# Swapping side chains at a nanobody–enzyme interface

The target is a eukaryotic gamma carbonic anhydrase, and the binder is a nanobody.

Target sequence: MLRLWRATGAPSRSALGTSRFARPRRAPERGVTFEHHGCTPDVAAAAFCASTASVVGDVALARDASVWYNCVLRGDGAAIRIGARSNIQDGTVVHVDSDRLGAKGSRPTIVGEDVTVGHMALLHACTLGDRSFVGMSATVMSHATMEEDSMLAAGSLLTGGKTVGAGELWGGRPAKFMRRLKPGEIDFIVESAAAYVDFARSHAPGDA

Starting nanobody, the first parent sequence: EVQLVESGGGLVQAGGSLRLSCVASGIDVRYRYLAWYRQPPGNERDWVATIRVRTIEYADSVKGRFTVSRDNAKNTLYLQMNSLEPEDTATYYCWDRIKNIWGQGTLVTVSS

Predicted starting complex, target first:
């Protein structure tokens, strides 16, 4: 009876009544936040911060922002700011540039309002203007900028110091200008953010 | 919870005007993909108009006669209907695409 071997586990288990396989019955209701060098993440205004996210140091989430499963936001050398109604989708890594405290190499990552950052993206010491859209698996390198109402196609690499101009769509590895966005695509960026506020509320453990 | 509540329907003579209201709760109409549909008696729902963040579109049958707008402070979507025709007789619904939520509808009857 193979299922009877559950008692052959590690001897360090308390066999005297504590090996009931009482798994953690309580998952964290919000993402896991870590103080770093006196900076505690401010996630209170967020609509959702997943319990499997890691949020470290100088990070602030604005009203109705959301951080999804398995994200890492590590503000351990400069600030991370996520604007209102913006969503950081599953598996995205957000980091900053840090050389020395207060040095020219210290660079924040700033995400504006109504921004969508698709699954498995990488944001590194960059600035995303309001209503920008980062496609899934895209990388935005240090000192790169996306202006308002802009898109970076899925899987693209926006190399350091480059700017996606307002109303532009860029794509590729390295990313290059493709075309201007249509009015309906700009509508979609705002609607994506609004949809993710709704989704975030449905994932928040309001009455768990 | 998202709710949409239409009002302002009634009986009107051909050539007349009505303004319908759709009061939203649980969403902010400023950021939504919203639409008006109508269901004539015994028929399926027909698209009337769509209002998005920056774009507005109308069905050909109502273009020039109907105007969609919103009041963000009141969280309300409007349909101004002018030059009404008997063919405009229907129950009018507002719809939120993101949640796929409909209102209860408001009846408009246009008599000749």
């Amino acid at each position: 009876m193979l299922r009877l071997w559950r008692a052959t586990g590690a001897p360090s288990r308390s066999a005297l009544g504590t090996s009931r396989f009482a798994r953690p019955r309580r998952a964290p209701e919000r993402g896991v936040t870590f103080e770093h060098h006196g900076c505690t993440p401010d996630v209170a205004a967020a609509a959702f911060c997943a319990s499997t996210a890691s949020v470290v140091g100088d990070v602030a989430l604005a009203r109705d922002a959301s951080v999804w499963y398995n994200c890492v936001l590590r503000g351990d050398g400069a600030a991370i700011r996520i604007g209102a109604r913006s969503n950081i989708q599953d598996g995205t890594v957000v980091h900053v540039d840090s050389d020395r405290l207060g040095a020219k190499g210290s660079r924040p990552t700033i995400v504006g309002e109504d921004v969508t950052v698709g699954h498995m993206a990488l944001l590194h010491a960059c600035t995303l203007g309001d209503r920008s859209f980062v496609g899934m698996s895209a990388t935005v390198m240090s000192h790169a900028t996306m202006e308002e109402d802009s898109m970076l196609a899925a899987g693209s690499l926006l190399t350091g110091g480059k700017t996606v101009g307002a109303g532009e769509l860029w794509g590729g590895r390295p990313a290059k200008f493709m075309r201007r966005l249509k009015p309906g695509e700009i509508d979609f960026i705002v609607e994506s953010a609004a949809a993710y506020v709704d989704f975030a509320r449905s994932h928040a453990p309001g009455d768990a | 919870e998202v709710q949409l509540v239409e009002s302002g329907g009634g009986l009107v003579q051909a050539g007349g005007s009505l303004r319908l209201s759709c009061v939203a709760s649980g969403i902010d109409v400023r950021y939504r993909y919203l639409a008006w549909y109508r269901q004539p008696p015994g028929n399926e729902r027909d698209w009337v108009a769509t209002i998005r963040v920056r774009t507005i579109e109308y069905a050909d049958s109502v273009k020039g006669r109907f105007t969609v707008s919103r009041d963000n402070a009141k969280n309300t979507l409007y349909l101004q209907m002018n030059s009404l025709e008997p063919e405009d007789t229907a129950t009018y619904y507002c719809w939120d695409r993101i949640k796929n939520i409909w209102g209860q509808g408001t009846l408009v009857t246009v008599s000749s």

Every structure and every binding outcome below is computed by a model, not measured in a laboratory. Residues are numbered sequentially along each chain, not by an antibody scheme.

## Y31W and R52K

The first candidate makes two swaps in the nanobody. Tyr31, in CDR1, lies against the target's Arg85 and Val190. Arg52, in CDR2, rests on the target's Asp187 and forms a salt bridge with its Glu191. Tryptophan keeps an aromatic ring at 31 but enlarges it; lysine keeps the positive charge at 52 but changes the shape that carries it.

Predicted binding is far weaker, so the parent sequence is unchanged. The model finds no dependable placement for the pair, so there are no new contacts to read. The bulkier ring may fit poorly, but the two swaps arrive together and their effects can't be separated.

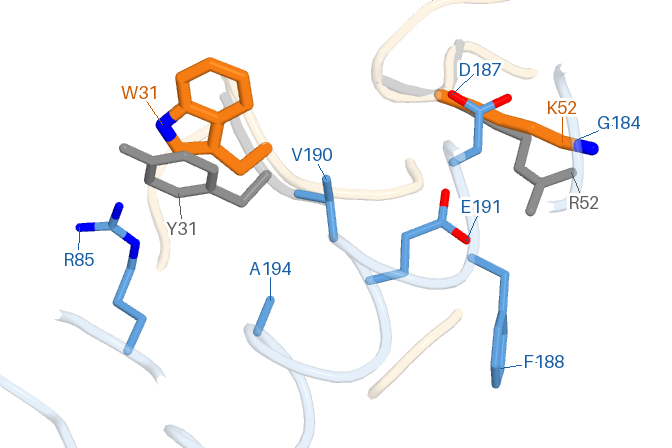
Y31W and R52K laid onto the parent's pose, with the old side chains in gray, the new ones in orange and target residues including Arg85, Asp187, Val190 and Glu191 in blue. Dashes in these pictures mark polar contacts in a single prediction; the discussion ignores those that don't recur across predictions.

## R54K

Arg54, in CDR2, has several roles. Its side chain forms a salt bridge with the target's Asp149 and lies against Ile186, while sitting near Arg131, which has the same charge. Its backbone also hydrogen-bonds to Asp187. This candidate replaces it with lysine, another positively charged residue.

The swap is predicted to weaken binding by a large margin, and the parent sequence stays. No reliable pose emerges for Lys54. Since the charge is conserved, charge alone seems not to be enough here; arginine's broader, flatter end group may matter in this setting.

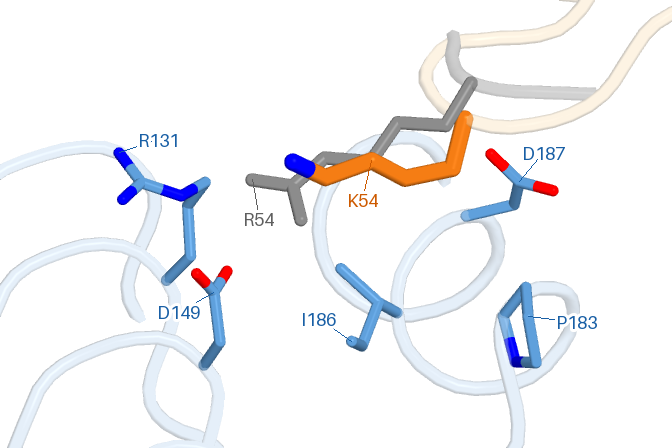
R54K beside the target's Arg131, Asp149, Pro183, Ile186 and Asp187.

## R32K and R52Q

Two CDR1 and CDR2 arginines change at once. Arg32 forms a salt bridge with the target's Asp198, and Arg52 has the contacts already described with Asp187 and Glu191. Lysine at 32 retains the charge, whereas glutamine at 52 is polar but neutral.

The candidate underperforms badly in silico, and the parent sequence carries on. The model can't settle how this version sits. A neutral Gln52 can't form a salt bridge with Glu191, which plausibly contributes, though the share owed to R32K is unknown.

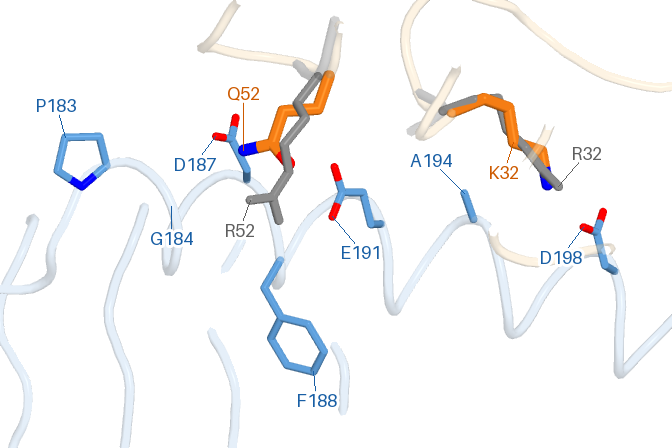
R52Q and R32K laid onto the parent's pose, near the target's Asp187, Glu191 and Asp198.

## R54G

Position 54 is tested again, this time with glycine, which has no side chain beyond a hydrogen. Everything Arg54 does through its side chain, including the salt bridge with the target's Asp149 and the contact with Ile186, is at stake.

The predicted effect is strongly negative, and the parent sequence remains in place. The pose is again too uncertain to interpret in detail. The simplest inference is that glycine leaves nothing to replace the arginine's side-chain contacts.

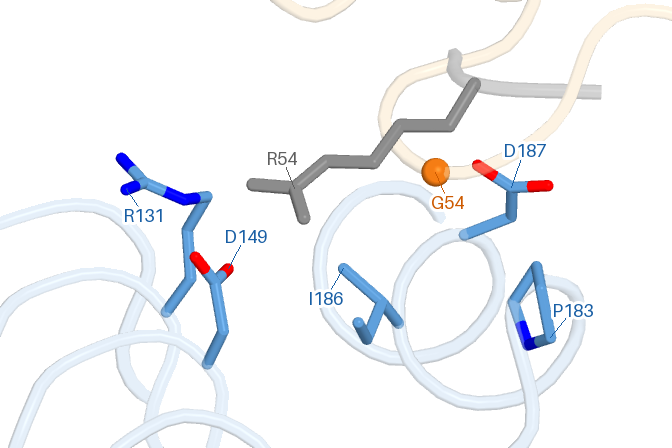
R54G beside the target's Arg131, Asp149, Pro183, Ile186 and Asp187.

## T55K and K99H

Thr55, in CDR2, hydrogen-bonds to the target's Asp187. Lys99, in CDR3, lies against Asp198. This candidate puts a long, charged lysine at 55 and a histidine at 99.

The pair is predicted to be highly damaging, so it isn't adopted. No trustworthy arrangement is available for either new residue. Lysine's positive charge might seem welcome beside Asp187, but it is much larger than threonine, and crowding is one possible reason for the loss. The contribution of K99H can't be isolated.

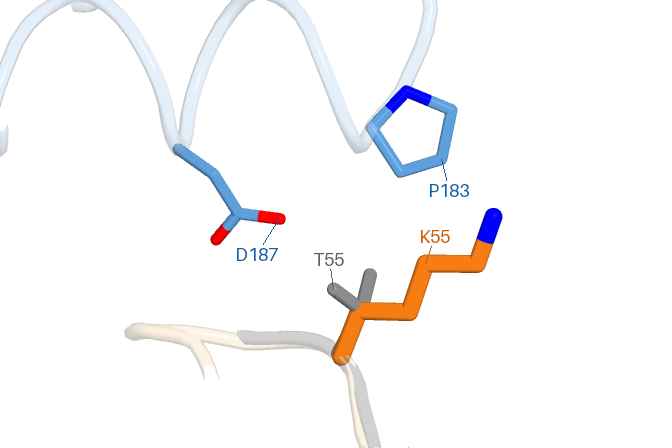
T55K laid onto the parent's pose, near the target's Pro183 and Asp187.

## R54I

Here isoleucine replaces Arg54. It is greasy and uncharged, so it could still suit the target's Ile186 but can't form a salt bridge with Asp149. It also removes the like charge near the target's Arg131.

Predicted binding is weaker, clearly so but less drastically than in the candidates before it. The parent sequence is kept. The modelled pose is unsettled, so any explanation is tentative: the lost salt bridge may cost more than the greasy contact returns.

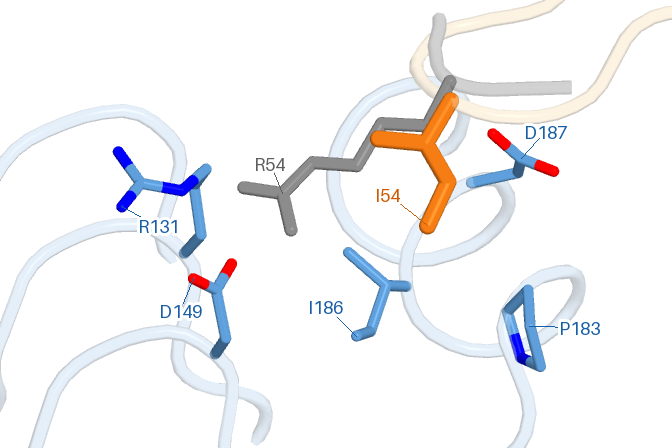
R54I beside the target's Arg131, Asp149, Pro183, Ile186 and Asp187.

## Y31Q

This single swap returns to Tyr31, which lies against the target's Arg85 and Val190. Glutamine is polar and neutral, without the aromatic ring.

The candidate falls far behind the parent sequence in predicted binding, and the parent is retained. Gln31 has no firm modelled position. It offers neither tyrosine's broad ring nor a charge, which may leave it with little to hold on to.

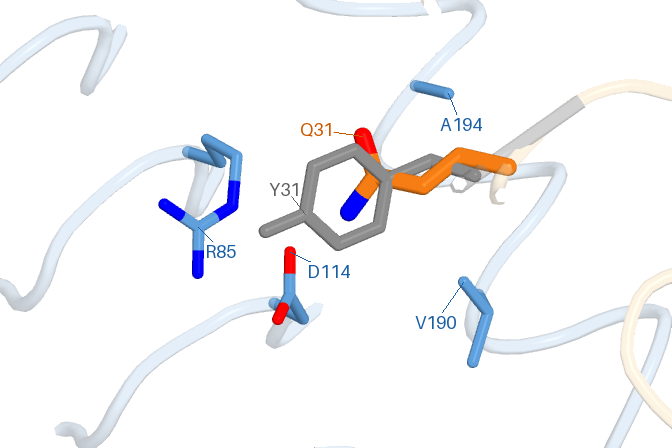
Y31Q near the target's Arg85, Asp114, Val190 and Ala194.

## R32K and I98V

Arg32 is again swapped for lysine, now alongside a CDR3 change. Ile98 lies against the target's Ala195, and valine is a slightly smaller greasy residue.

Both swaps look conservative, yet together they are predicted to be severely damaging, and the parent sequence goes forward unchanged. The model offers no clear pose. Valine's shorter side chain may fill the space near Ala195 less well, but the candidate can't show which swap matters more.

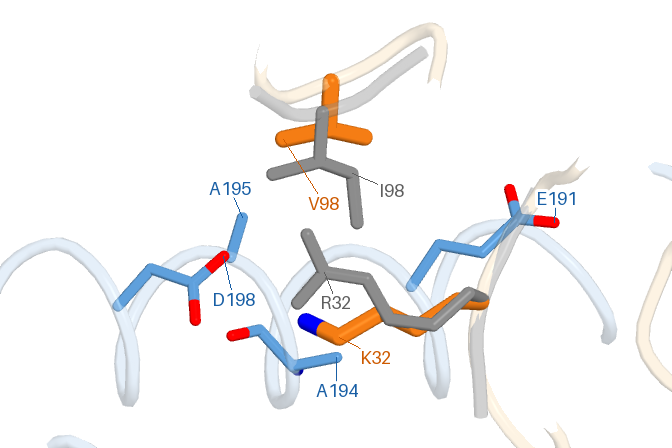
I98V and R32K laid onto the parent's pose, near the target's Glu191, Ala194, Ala195 and Asp198.

## Y31R, Y33R and R54K

Three swaps come together. Tyr31 touches the target's Arg85 and Val190, Tyr33 lies against Glu191, and Arg54 has the contacts described earlier. Both tyrosines become arginine, and position 54 becomes lysine.

This candidate outperforms the parent sequence in silico and becomes the new parent. Arg31 still lies against the target's Arg85 and Val190, despite the like charge of Arg85, and gains a salt bridge with Asp114. Arg33 makes only slight contact with Glu191. Lys54 keeps its contact with Ile186 and its backbone hydrogen bond to Asp187, but loses the salt bridge with Asp149. Elsewhere, Ile98 now also meets Ala194.

Because R54K alone fared far worse on the original background, the gain more likely comes from the new arginines, perhaps through the charge pairing at Asp114. Their separate shares remain unknown.

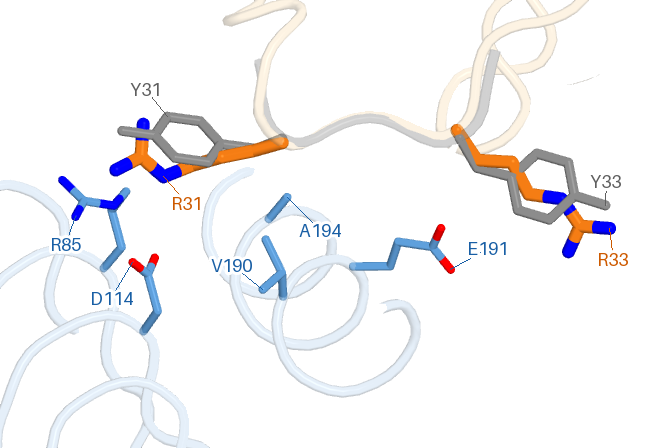
Y31R and Y33R near the target's Arg85, Asp114, Val190, Glu191 and Ala194.

## K54D and I98V

From the new parent sequence, Lys54 becomes aspartate, reversing its charge. Lys54 touches the target's Ile186 and hydrogen-bonds through its backbone to Asp187. I98V also returns; Ile98 now lies against Ala194, Ala195 and Asp198.

Predicted binding is much weaker, and the parent sequence holds. The pose is not well defined. A negative side chain close to the target's Asp187 could be repelled, although I98V may also contribute.

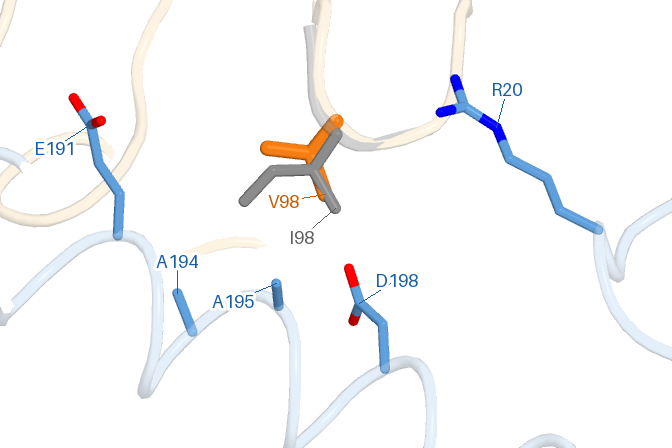
I98V laid onto the parent's pose, near the target's Glu191, Ala194, Ala195 and Asp198.

## R32G and I98A

This candidate trims two side chains. Arg32 forms its salt bridge with the target's Asp198, while Ile98 rests on Ala194, Ala195 and Asp198. Glycine and alanine leave far less at each site.

The combination is predicted to be very damaging and is set aside. No stable picture of the altered interface emerges. Glycine can't make the salt bridge, and alanine offers less greasy surface, so both losses plausibly count.

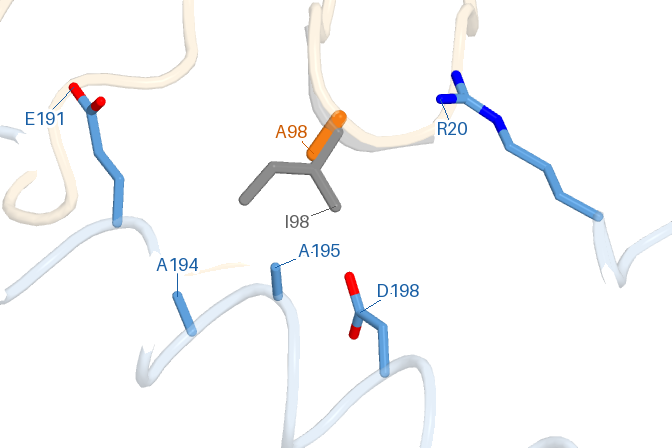
I98A laid onto the parent's pose, near the target's Glu191, Ala194, Ala195 and Asp198.

## R30E and K54I

Arg30, in CDR1, has no steady contact with the target, and glutamate reverses its charge. At 54, isoleucine replaces the lysine that touches the target's Ile186 and hydrogen-bonds through its backbone to Asp187.

The predicted effect is positive, and this candidate becomes the parent sequence. Glu30 still has no steady contact. Ile54 keeps the backbone hydrogen bond and lies against both Pro183 and Ile186, while Thr55 gains contact with Asp187.

Isoleucine suits these greasy neighbors, which may explain part of the gain. It was unfavorable when it replaced Arg54, but that arginine had a salt bridge to lose; Lys54 had none. The role of R30E is unresolved.

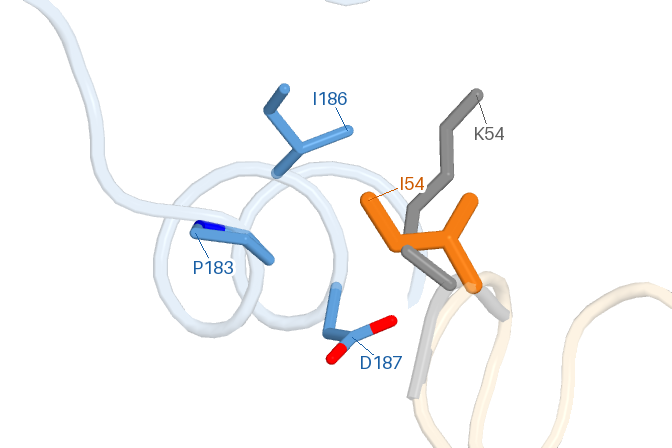
K54I near the target's Pro183, Ile186 and Asp187.

## T55H

Thr55 now touches the target's Pro183 and Asp187 and hydrogen-bonds to Asp187 through both its backbone and its side chain. Histidine is larger and carries a ring.

In silico, the swap is far worse than the parent sequence, which is kept. His55 still touches Pro183 and retains a hydrogen bond to Asp187, but the backbone hydrogen bond and the packing against Asp187 disappear. Ile98 also loses Ala194. The larger ring may disturb a close fit that threonine allows.

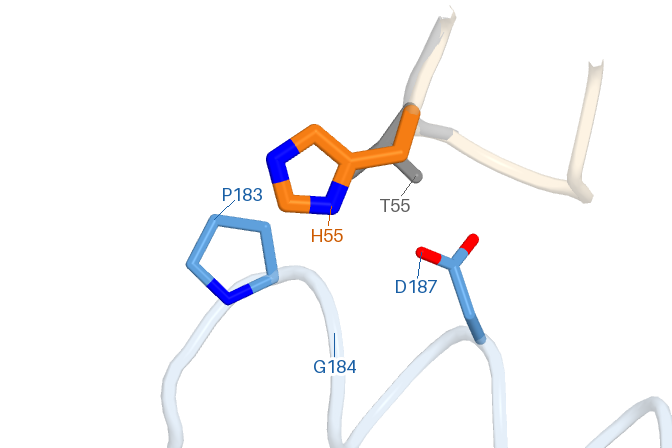
T55H near the target's Pro183, Gly184 and Asp187.

## R31P and R52S

Two arginines are replaced. Arg31 lies against the target's Arg85 and Val190 and forms a salt bridge with Asp114. Arg52 touches Asp187 and now forms salt bridges with both Asp187 and Glu191. Proline and serine are uncharged and smaller.

Predicted binding weakens greatly, so the parent sequence stays. The model yields no convincing placement for either residue. Neither can replace the lost salt bridges, a likely reason for the drop, though the two effects remain entangled.

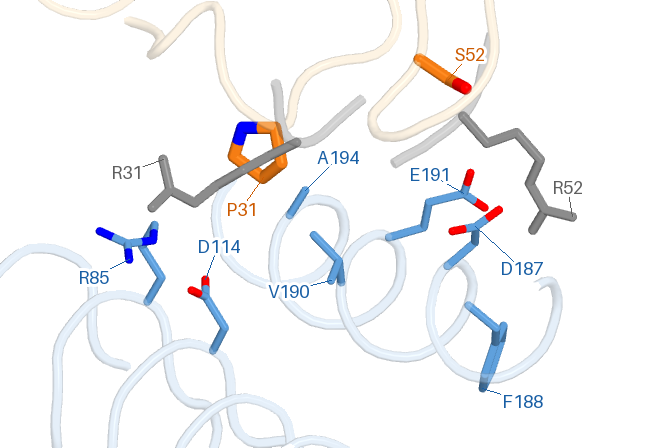
R31P and R52S near the target's Arg85, Asp114, Asp187, Val190 and Glu191.

## K99A

Lys99 lies against the target's Asp198. Alanine removes most of its length and its charge.

The swap is predicted to be advantageous, and the candidate becomes the parent sequence. Ala99 has only a faint contact with Asp198. Nearby, Ile98 gains contact with Glu191 but loses Ala194. The smaller residue may let the loop settle differently, but these contacts don't fully explain the gain.

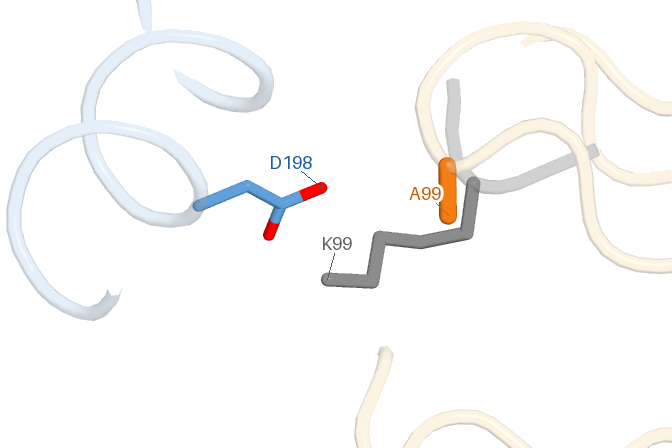
K99A near the target's Asp198.

## The final design

The last parent sequence is the best overall, with predicted binding far stronger than the starting nanobody's. It carries R30E, Y31R, Y33R, R54I and K99A.

Final nanobody: EVQLVESGGGLVQAGGSLRLSCVASGIDVERRRLAWYRQPPGNERDWVATIRVITIEYADSVKGRFTVSRDNAKNTLYLQMNSLEPEDTATYYCWDRIANIWGQGTLVTVSS

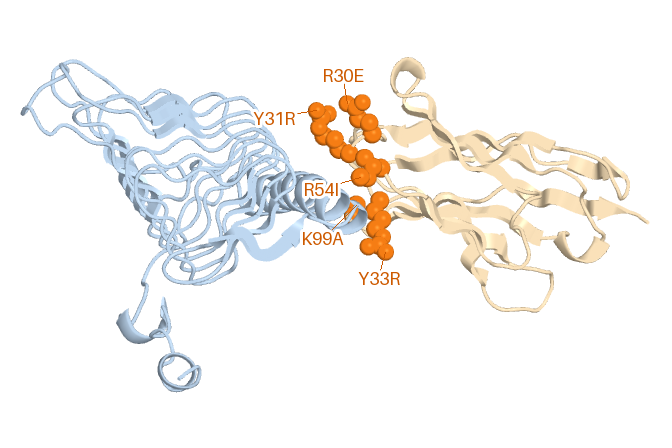
The whole final complex, with the target in pale blue, the nanobody in pale orange and the side chains that differ from the start as orange spheres.

## What this target wants from a binder

The predictions favor positive charge opposite the target's acidic patches. Arg31 pairs with Asp114, Arg32 with Asp198, and Arg52 with Asp187 and Glu191. No tested replacement for Arg32 or Arg52 is favored, lysine included, but each was changed alongside another residue. At 31, arginine appears in the improved design, while glutamine alone fares far worse. Arg33 is compatible with the gain, but its own value is untested.

Position 54 depends on its surroundings. Isoleucine suits Pro183 and Ile186 in the later design, yet is unfavorable in the original one. Glycine there is best avoided, and aspartate looks risky, though it was tested only with I98V.

Thr55 favors staying small and able to hydrogen-bond to Asp187: histidine is clearly unfavorable, and lysine fared poorly in a pair. Ile98 appears to want its full greasy bulk near Ala195, although valine and alanine were never tested alone. At 99, small alanine is favored over lysine.